Editing a minibinder against a cyanobacterial anti-sigma factor antagonist

The binder covers a mostly helical surface on its target, an anti-sigma factor antagonist from Cyanobacteriota. A patch of leucine, valine and phenylalanine side chains lies there, bordered by polar groups and several arginines. The 89-residue minibinder meets it mainly with helices 2 and 3.

Target sequence: MPGFDKVSPLRIDREIGQHCQIFRLSGIFDVFSVPTFCRVLEKSVEENPRNSILDFTDVDLIDSSSFGVLVDLCKKIQKNGGTLQIVGSPRVARVIQCLRLEQFLSLQPSVDAALRNLEKS

Starting binder: MEKEKELKELKKKAIEIIDELFENRDKYKTKESVELTDEQYDVFSKLFDLPEFKNLNDRLTFLDFLQFLDMGNEEKAKKYAEEFKKVLE

Here is the predicted structure of the unmutated complex.
């Protein structure tokens, strides 16, 4: 599959709740899908983005450029008083932990756990 | 001095792990990815806590190595292994 398409097959489904927005991602998050990801999330963050949850459970791959984008997005959201929580597959979580990115990326074991964490505020 | 000796040994072990993974990919390949042992991951976690690895891009070079190794792209895996080793210098 790599090298066949100009555009990565990343899908992003946005669900807007009363106190947060949930982005459910699937497919491959790599350099080719970064523009799509940024367009969706930057616009959403600008409109009303106090609390966001990125659900990567169905994401098969996150490349290095995409992790860089995630860290930058997290910093931008936190600077504006918001939160960003990541729900990942075990593989994604292991990579975040190995690279020591958990200080930038708040990992949660499930969307439900991420929602409960928001209620503690 | 003892801090420098410990750092040098950690860097040496990281290089040895990268070479082992590159040369013996099939031993570490599971279904779709190369999987390090917990002890191998611990070496890189300790390394990435050091001030020398404060720059995220340097840490991400290791991920590039793994991802091209996963894909079986030996040319790019070797490129990023060498780039990462330069960061260790």
């Amino acid at each position: 599959m790599p090298g066949f398409d100009k555009v990565s097959p990343l899908r992003i489904d946005r669900e807007i709740g009363q106190h947060c927005q949930i982005f459910r991602l699937s497919g491959i998050f790599d350099v080719f899908s970064v523009p799509t990801f940024c367009r969706v999330l930057e616009k959403s963050v600008e409109e009303n983005p106090r609390n966001s949850i990125l659900d990567f459970t169905d994401v098969d791959l996150i490349d290095s450029s995409s992790f860089g984008v995630l860290v930058d997005l997290c910093k931008k959201i936190q600077k504006n008083g918001g939160t960003l929580q990541i729900v990942g597959s075990p593989r994604v979580a292991r990579v975040i932990q190995c690279l020591r990115l958990e200080q930038f990326l708040s990992l949660q074991p499930s969307v439900d756990a991420a929602l409960r964490n928001l209620e503690k505020s | 001095m003892e801090k420098e000796k410990e750092l040098k040994e950690l860097k040496k072990k990281a290089i040895e792990i990268i070479d082992e993974l590159f040369e013996n990919r099939d031993k570490y390949k599971t279904k779709e990815s190369v999987e390090l042992t917990d002890e191998q991951y611990d070496v890189f976690s300790k390394l990435f806590d050091l001030p020398e690895f404060k720059n995220l891009n340097d840490r991400l070079t290791f991920l590039d190595f793994l991802q091209f190794l996963d894909m079986g792209n030996e040319e790019k895996a070797k490129k990023y292994a060498e780039e990462f080793k330069k960061v260790l210098e």

All structures and changes in binding described here are computed, not measured. Each candidate is made from the incumbent, the best design so far, and compared with it. Residues belong to the binder unless identified as the target's.

1. D49E lengthens a helix 2 acid that forms a salt bridge with target R100. R59G removes a helix 3 side chain that hydrogen-bonds to the backbone of target L99 and R100. The result is a predicted loss. E49 keeps the bridge, but G59 only grazes target L99, and L63 loses some packing. The missing hydrogen bonds and glycine's poor helix propensity may both contribute.

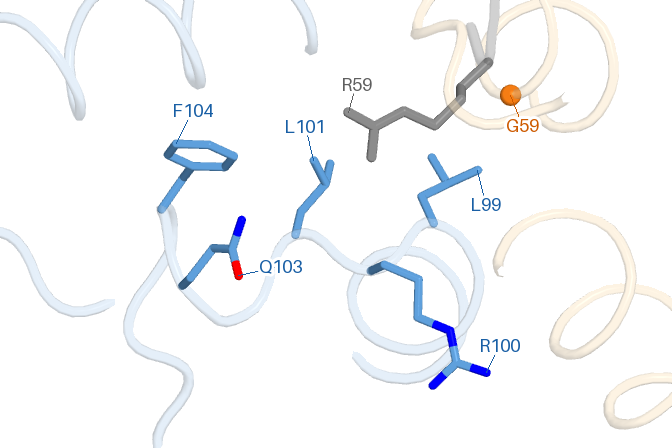
R59G near target L99 and R100, with the old side chain gray, the new one orange and target residues blue. Only one of the repeated predictions is pictured each time, with dashes for its possible hydrogen bonds; the description keeps to bonds found in a majority of the models.

2. D49V and R59Y replace the same salt-bridging and backbone-binding residues with uncharged ones. This candidate is predicted to bind much more weakly. No reliable binding geometry emerges, so its new contacts are unknown.

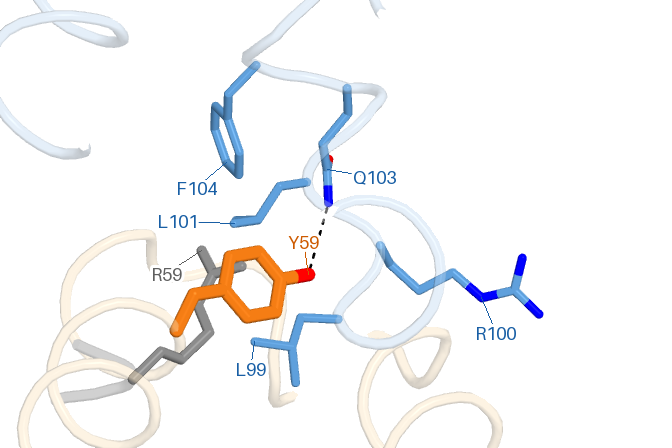
R59Y beside target L99, R100 and L101.

3. Y41E puts an acid where a helix 2 ring rests on target R94 and C98. F48Y adds a hydroxyl to the ring against target L99 and R100, and R59N shortens the backbone-binding side chain. A large predicted loss follows, with the binder's placement uncertain. Added polarity may suit these packing sites poorly.

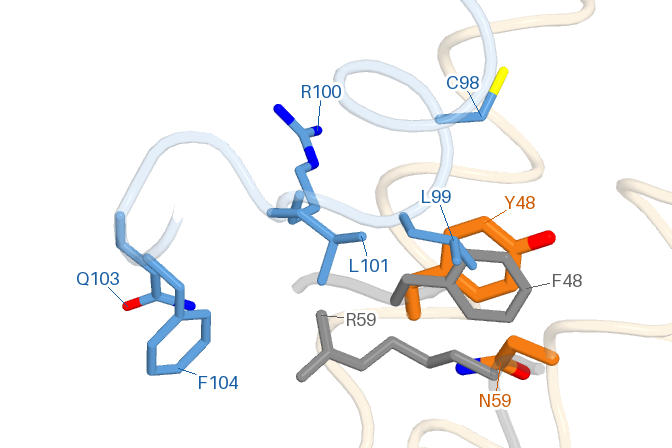
F48Y and R59N near target C98, L99 and R100.

4. D49Q neutralizes the partner of target R100, while D64F replaces a helix 3 hydrogen bond partner of target S64. The pair is predicted to destabilize the complex greatly. The model offers no dependable arrangement, though phenylalanine cannot supply the aspartate's hydrogen bond.

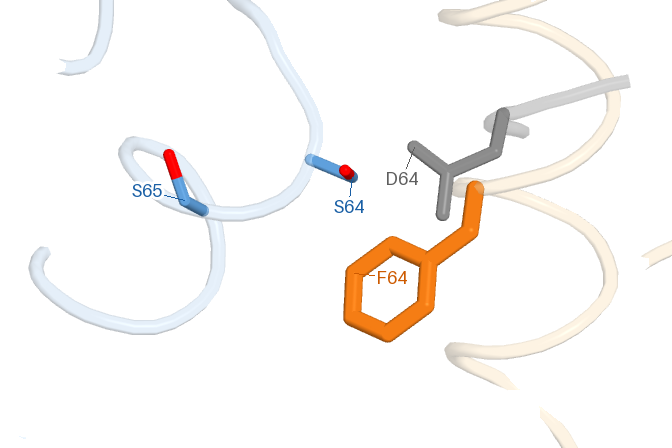
D64F next to target S64 and S65.

5. L60A trims a helix 3 leucine touching target S64. L63F enlarges another, which lies against target S64, F67, V95 and L99. Binding is predicted to be far weaker, and the docking is unresolved. Reshaping both leucines may spoil the fit to the hydrophobic patch.

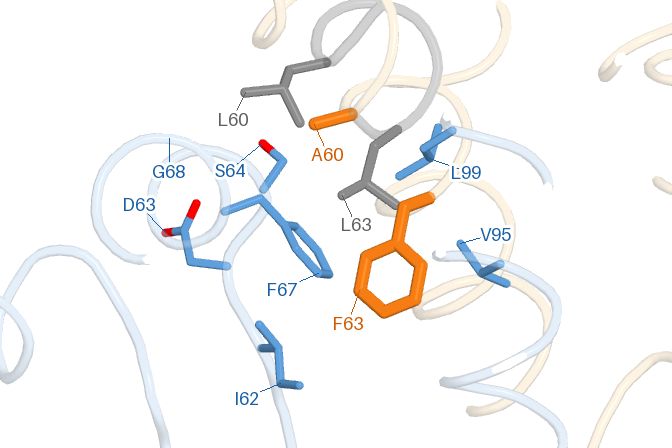
L60A and L63F facing target S64, F67, V95 and L99.

6. R59L gives up the hydrogen bonds to the target backbone, and L63W puts a large ring on the hydrophobic patch. Predicted binding is about unchanged, so the incumbent stays. L59 lies against target L99 and L101, while W63 touches target I62, F67 and V95 and hydrogen-bonds to the backbone of that isoleucine. These new contacts plausibly offset those surrendered.

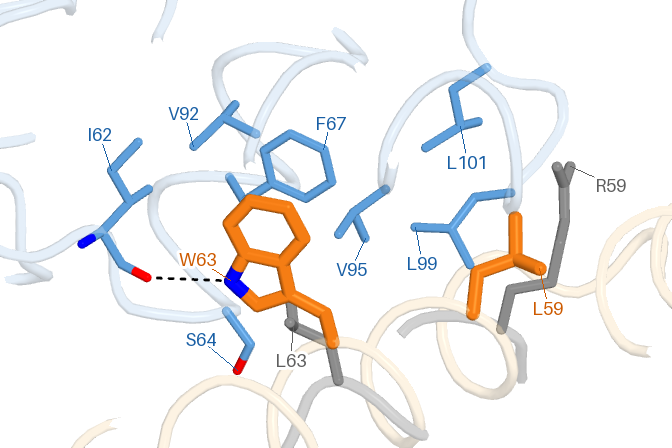
R59L and L63W among target I62, F67, V95, L99 and L101.

7. Y41H changes the ring on target R94 and C98, F62H changes a helix 3 ring that skims target C98 and L99, and L63M alters the leucine on the patch. Together they bring a large predicted loss. The complex cannot be modelled with confidence, but the histidines may be too polar for these surroundings.

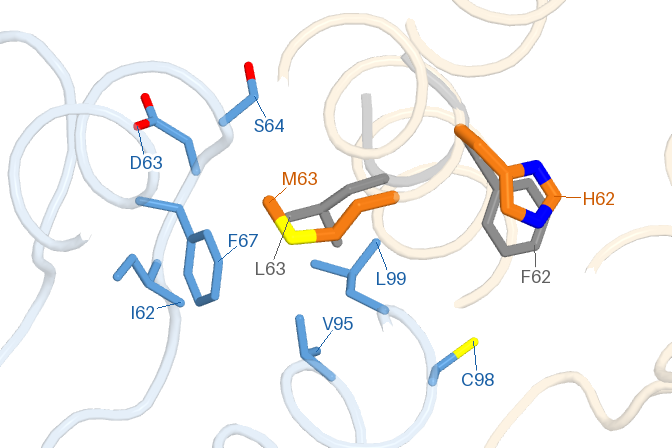
F62H and L63M near target F67, V95, C98 and L99.

8. F48Y modifies the ring on target L99 and R100, and D64R replaces the partner of target S64. Q67K swaps out a helix 3 glutamine that hydrogen-bonds to the backbone of target I62 and touches target D63. The candidate is predicted to bind much more weakly, in no well-defined position. Extra positive charge may be unwelcome on this arginine-rich face.

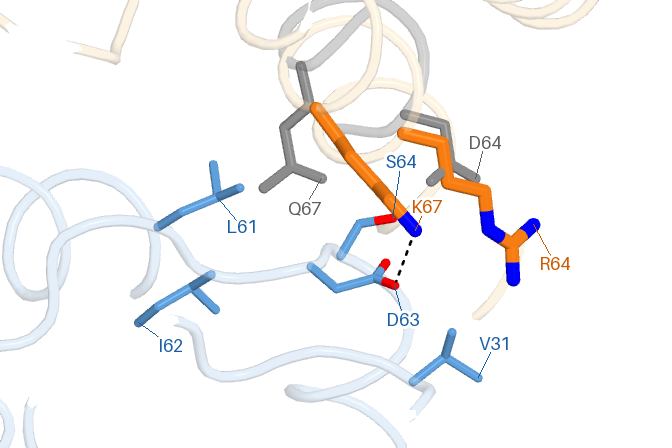
D64R and Q67K by target I62, D63 and S64.

9. L56Y enlarges a helix 3 leucine resting on target V71, and R59Q shortens the residue reaching the backbone of target L99 and R100. The predicted loss is large. Without a trustworthy structure, its cause remains open.

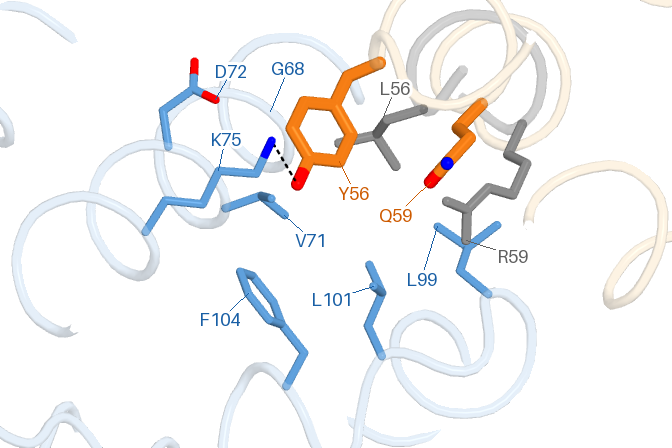
L56Y and R59Q around target V71, L99, L101 and F104.

10. L56A cuts back the contact with target V71, while R59K and Q67I replace side chains that hydrogen-bond to the target's loops. The set is predicted to destabilize the complex. Its geometry is uncertain, although isoleucine has no side-chain group that could bond to target I62 as glutamine does.

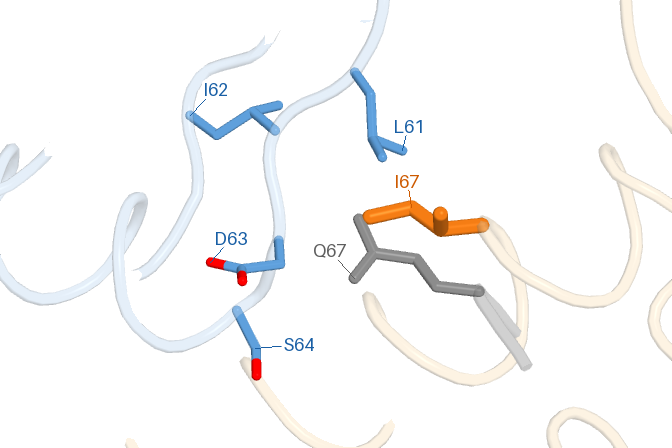
Q67I alongside target L61, I62 and D63.

11. D38S removes a helix 2 salt bridge to target R94, and F62L replaces the ring skimming target C98 and L99. Weaker binding is predicted. L62 settles against target L99 and R59 gains a hydrogen bond to target Q103, but S38 has no lasting contact. The lost bridge probably outweighs these additions.

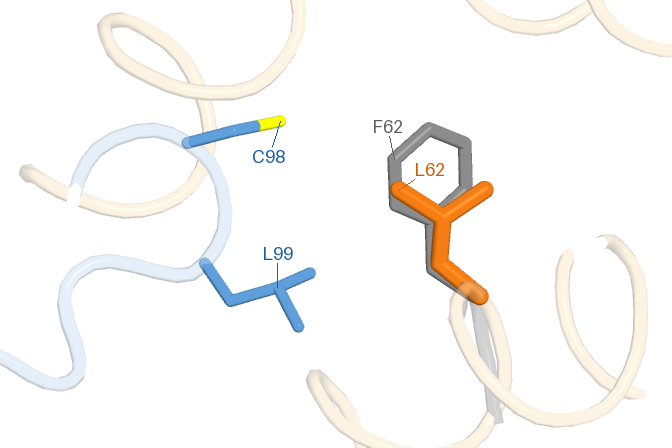
F62L beside target C98 and L99.

12. Y41F takes the hydroxyl off the ring on target R94 and C98, and D49S shortens and neutralizes the partner of target R100. The candidate is predicted to bind much more tightly and becomes the incumbent, carrying both edits forward. F41 now also touches target Q97, while S49 only brushes target R100. Elsewhere, L36 gains a backbone hydrogen bond with target R94, and R59 bonds to target Q103. A less polar ring may seat better, though neither edit is tested alone.

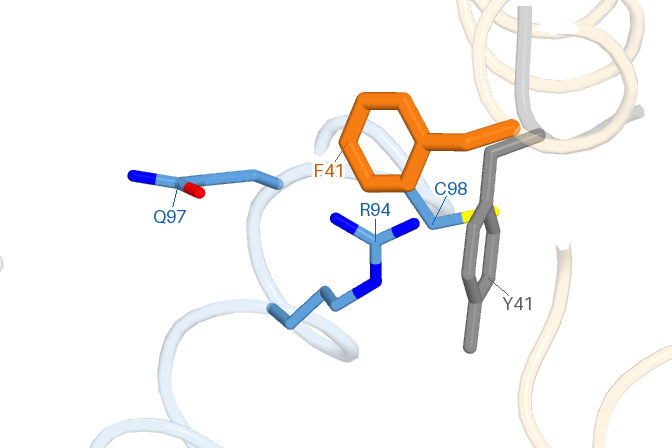
Y41F against target R94, Q97 and C98.

13. L36F changes the loop residue whose backbone bonds to target R94. F44A removes a helix 2 ring that grazes target C98, and L56M alters the contact with target V71. These edits are predicted to destabilize the complex severely. No credible bound structure is available to explain why.

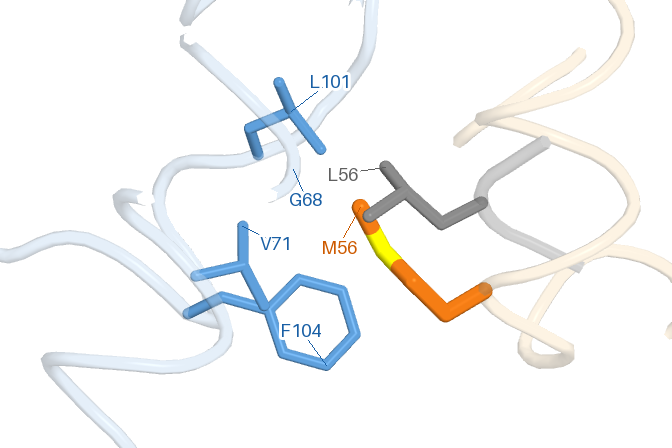
L56M near target V71, L101 and F104.

14. F41A strips the ring from target R94, Q97 and C98. L60T and L63Q make polar the leucines that together cover target S64, F67, V95 and L99. Much weaker binding is predicted. The placement is unreliable, but losing so much nonpolar surface is a likely cause.

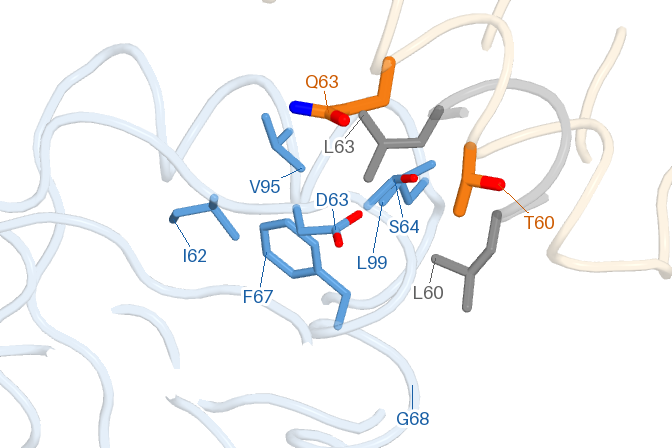
L60T and L63Q opposite target S64, F67, V95 and L99.

15. S33E puts an acid at a loop position just within reach of target R91, and F41W enlarges the ring on target R94, Q97 and C98. The outcome is a predicted loss. E33 and W41 both touch target R91, and V34 gains a backbone hydrogen bond to it. However, W41 leaves target Q97, L36 loses its bond to target R94, and F48 leaves target R100. The larger ring may shift the binder, trading away more useful contacts.

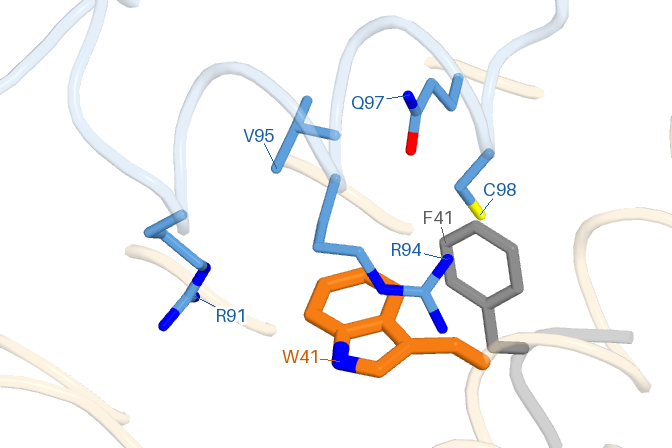
F41W among target R91, R94, Q97 and C98.

16. F44I replaces the ring grazing target C98, L60F enlarges the leucine on target S64, and E89Q neutralizes the last side chain, which has no stable target contact. A predicted gain makes this candidate the incumbent, with all three edits kept. I44 and S45 now rest on target C98, and F60 spreads across target S64, F67, G68, L99 and L101. Q89 still makes no stable contact. Fuller coverage of the hydrophobic patch probably helps, though no edit is isolated.

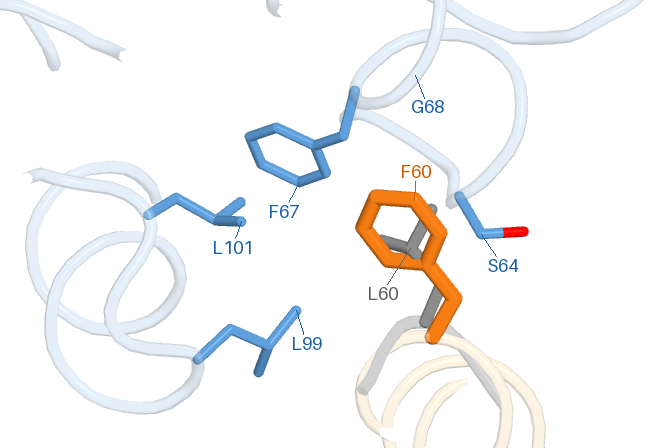
L60F over target S64, F67, G68, L99 and L101.

Candidate 16 is the best overall. It carries Y41F, F44I, D49S, L60F and E89Q, has a confidently modelled interface, and is predicted to bind far more tightly than the start.

Final binder: MEKEKELKELKKKAIEIIDELFENRDKYKTKESVELTDEQFDVISKLFSLPEFKNLNDRFTFLDFLQFLDMGNEEKAKKYAEEFKKVLQ

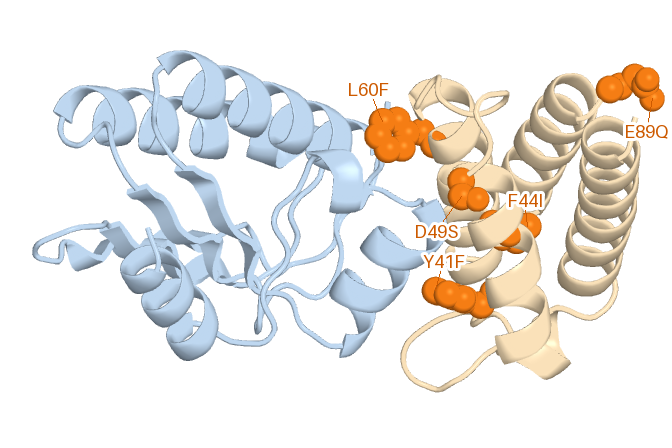
The final complex, with the target pale blue, the binder pale orange and side chains that differ from the start as orange spheres.

The predictions favor a nonpolar core, with F60 and L63 covering the patch around target F67 and L99, L56 on target V71, and F48 against target L99 and R100. Around target C98, they favor phenylalanine at 41 and isoleucine at 44. At the rim, they favor keeping D38 paired with target R94, and R59, D64 and Q67 as hydrogen bond partners, although L59 with W63 does about as well as the original pair. Position 49 can be a small serine, since its salt bridge appears dispensable. With the caveat that edits always come in groups, the predictions argue against polar or very small residues at 41, 60 and 63, tryptophan at 41, and added positive charge at 64 and 67.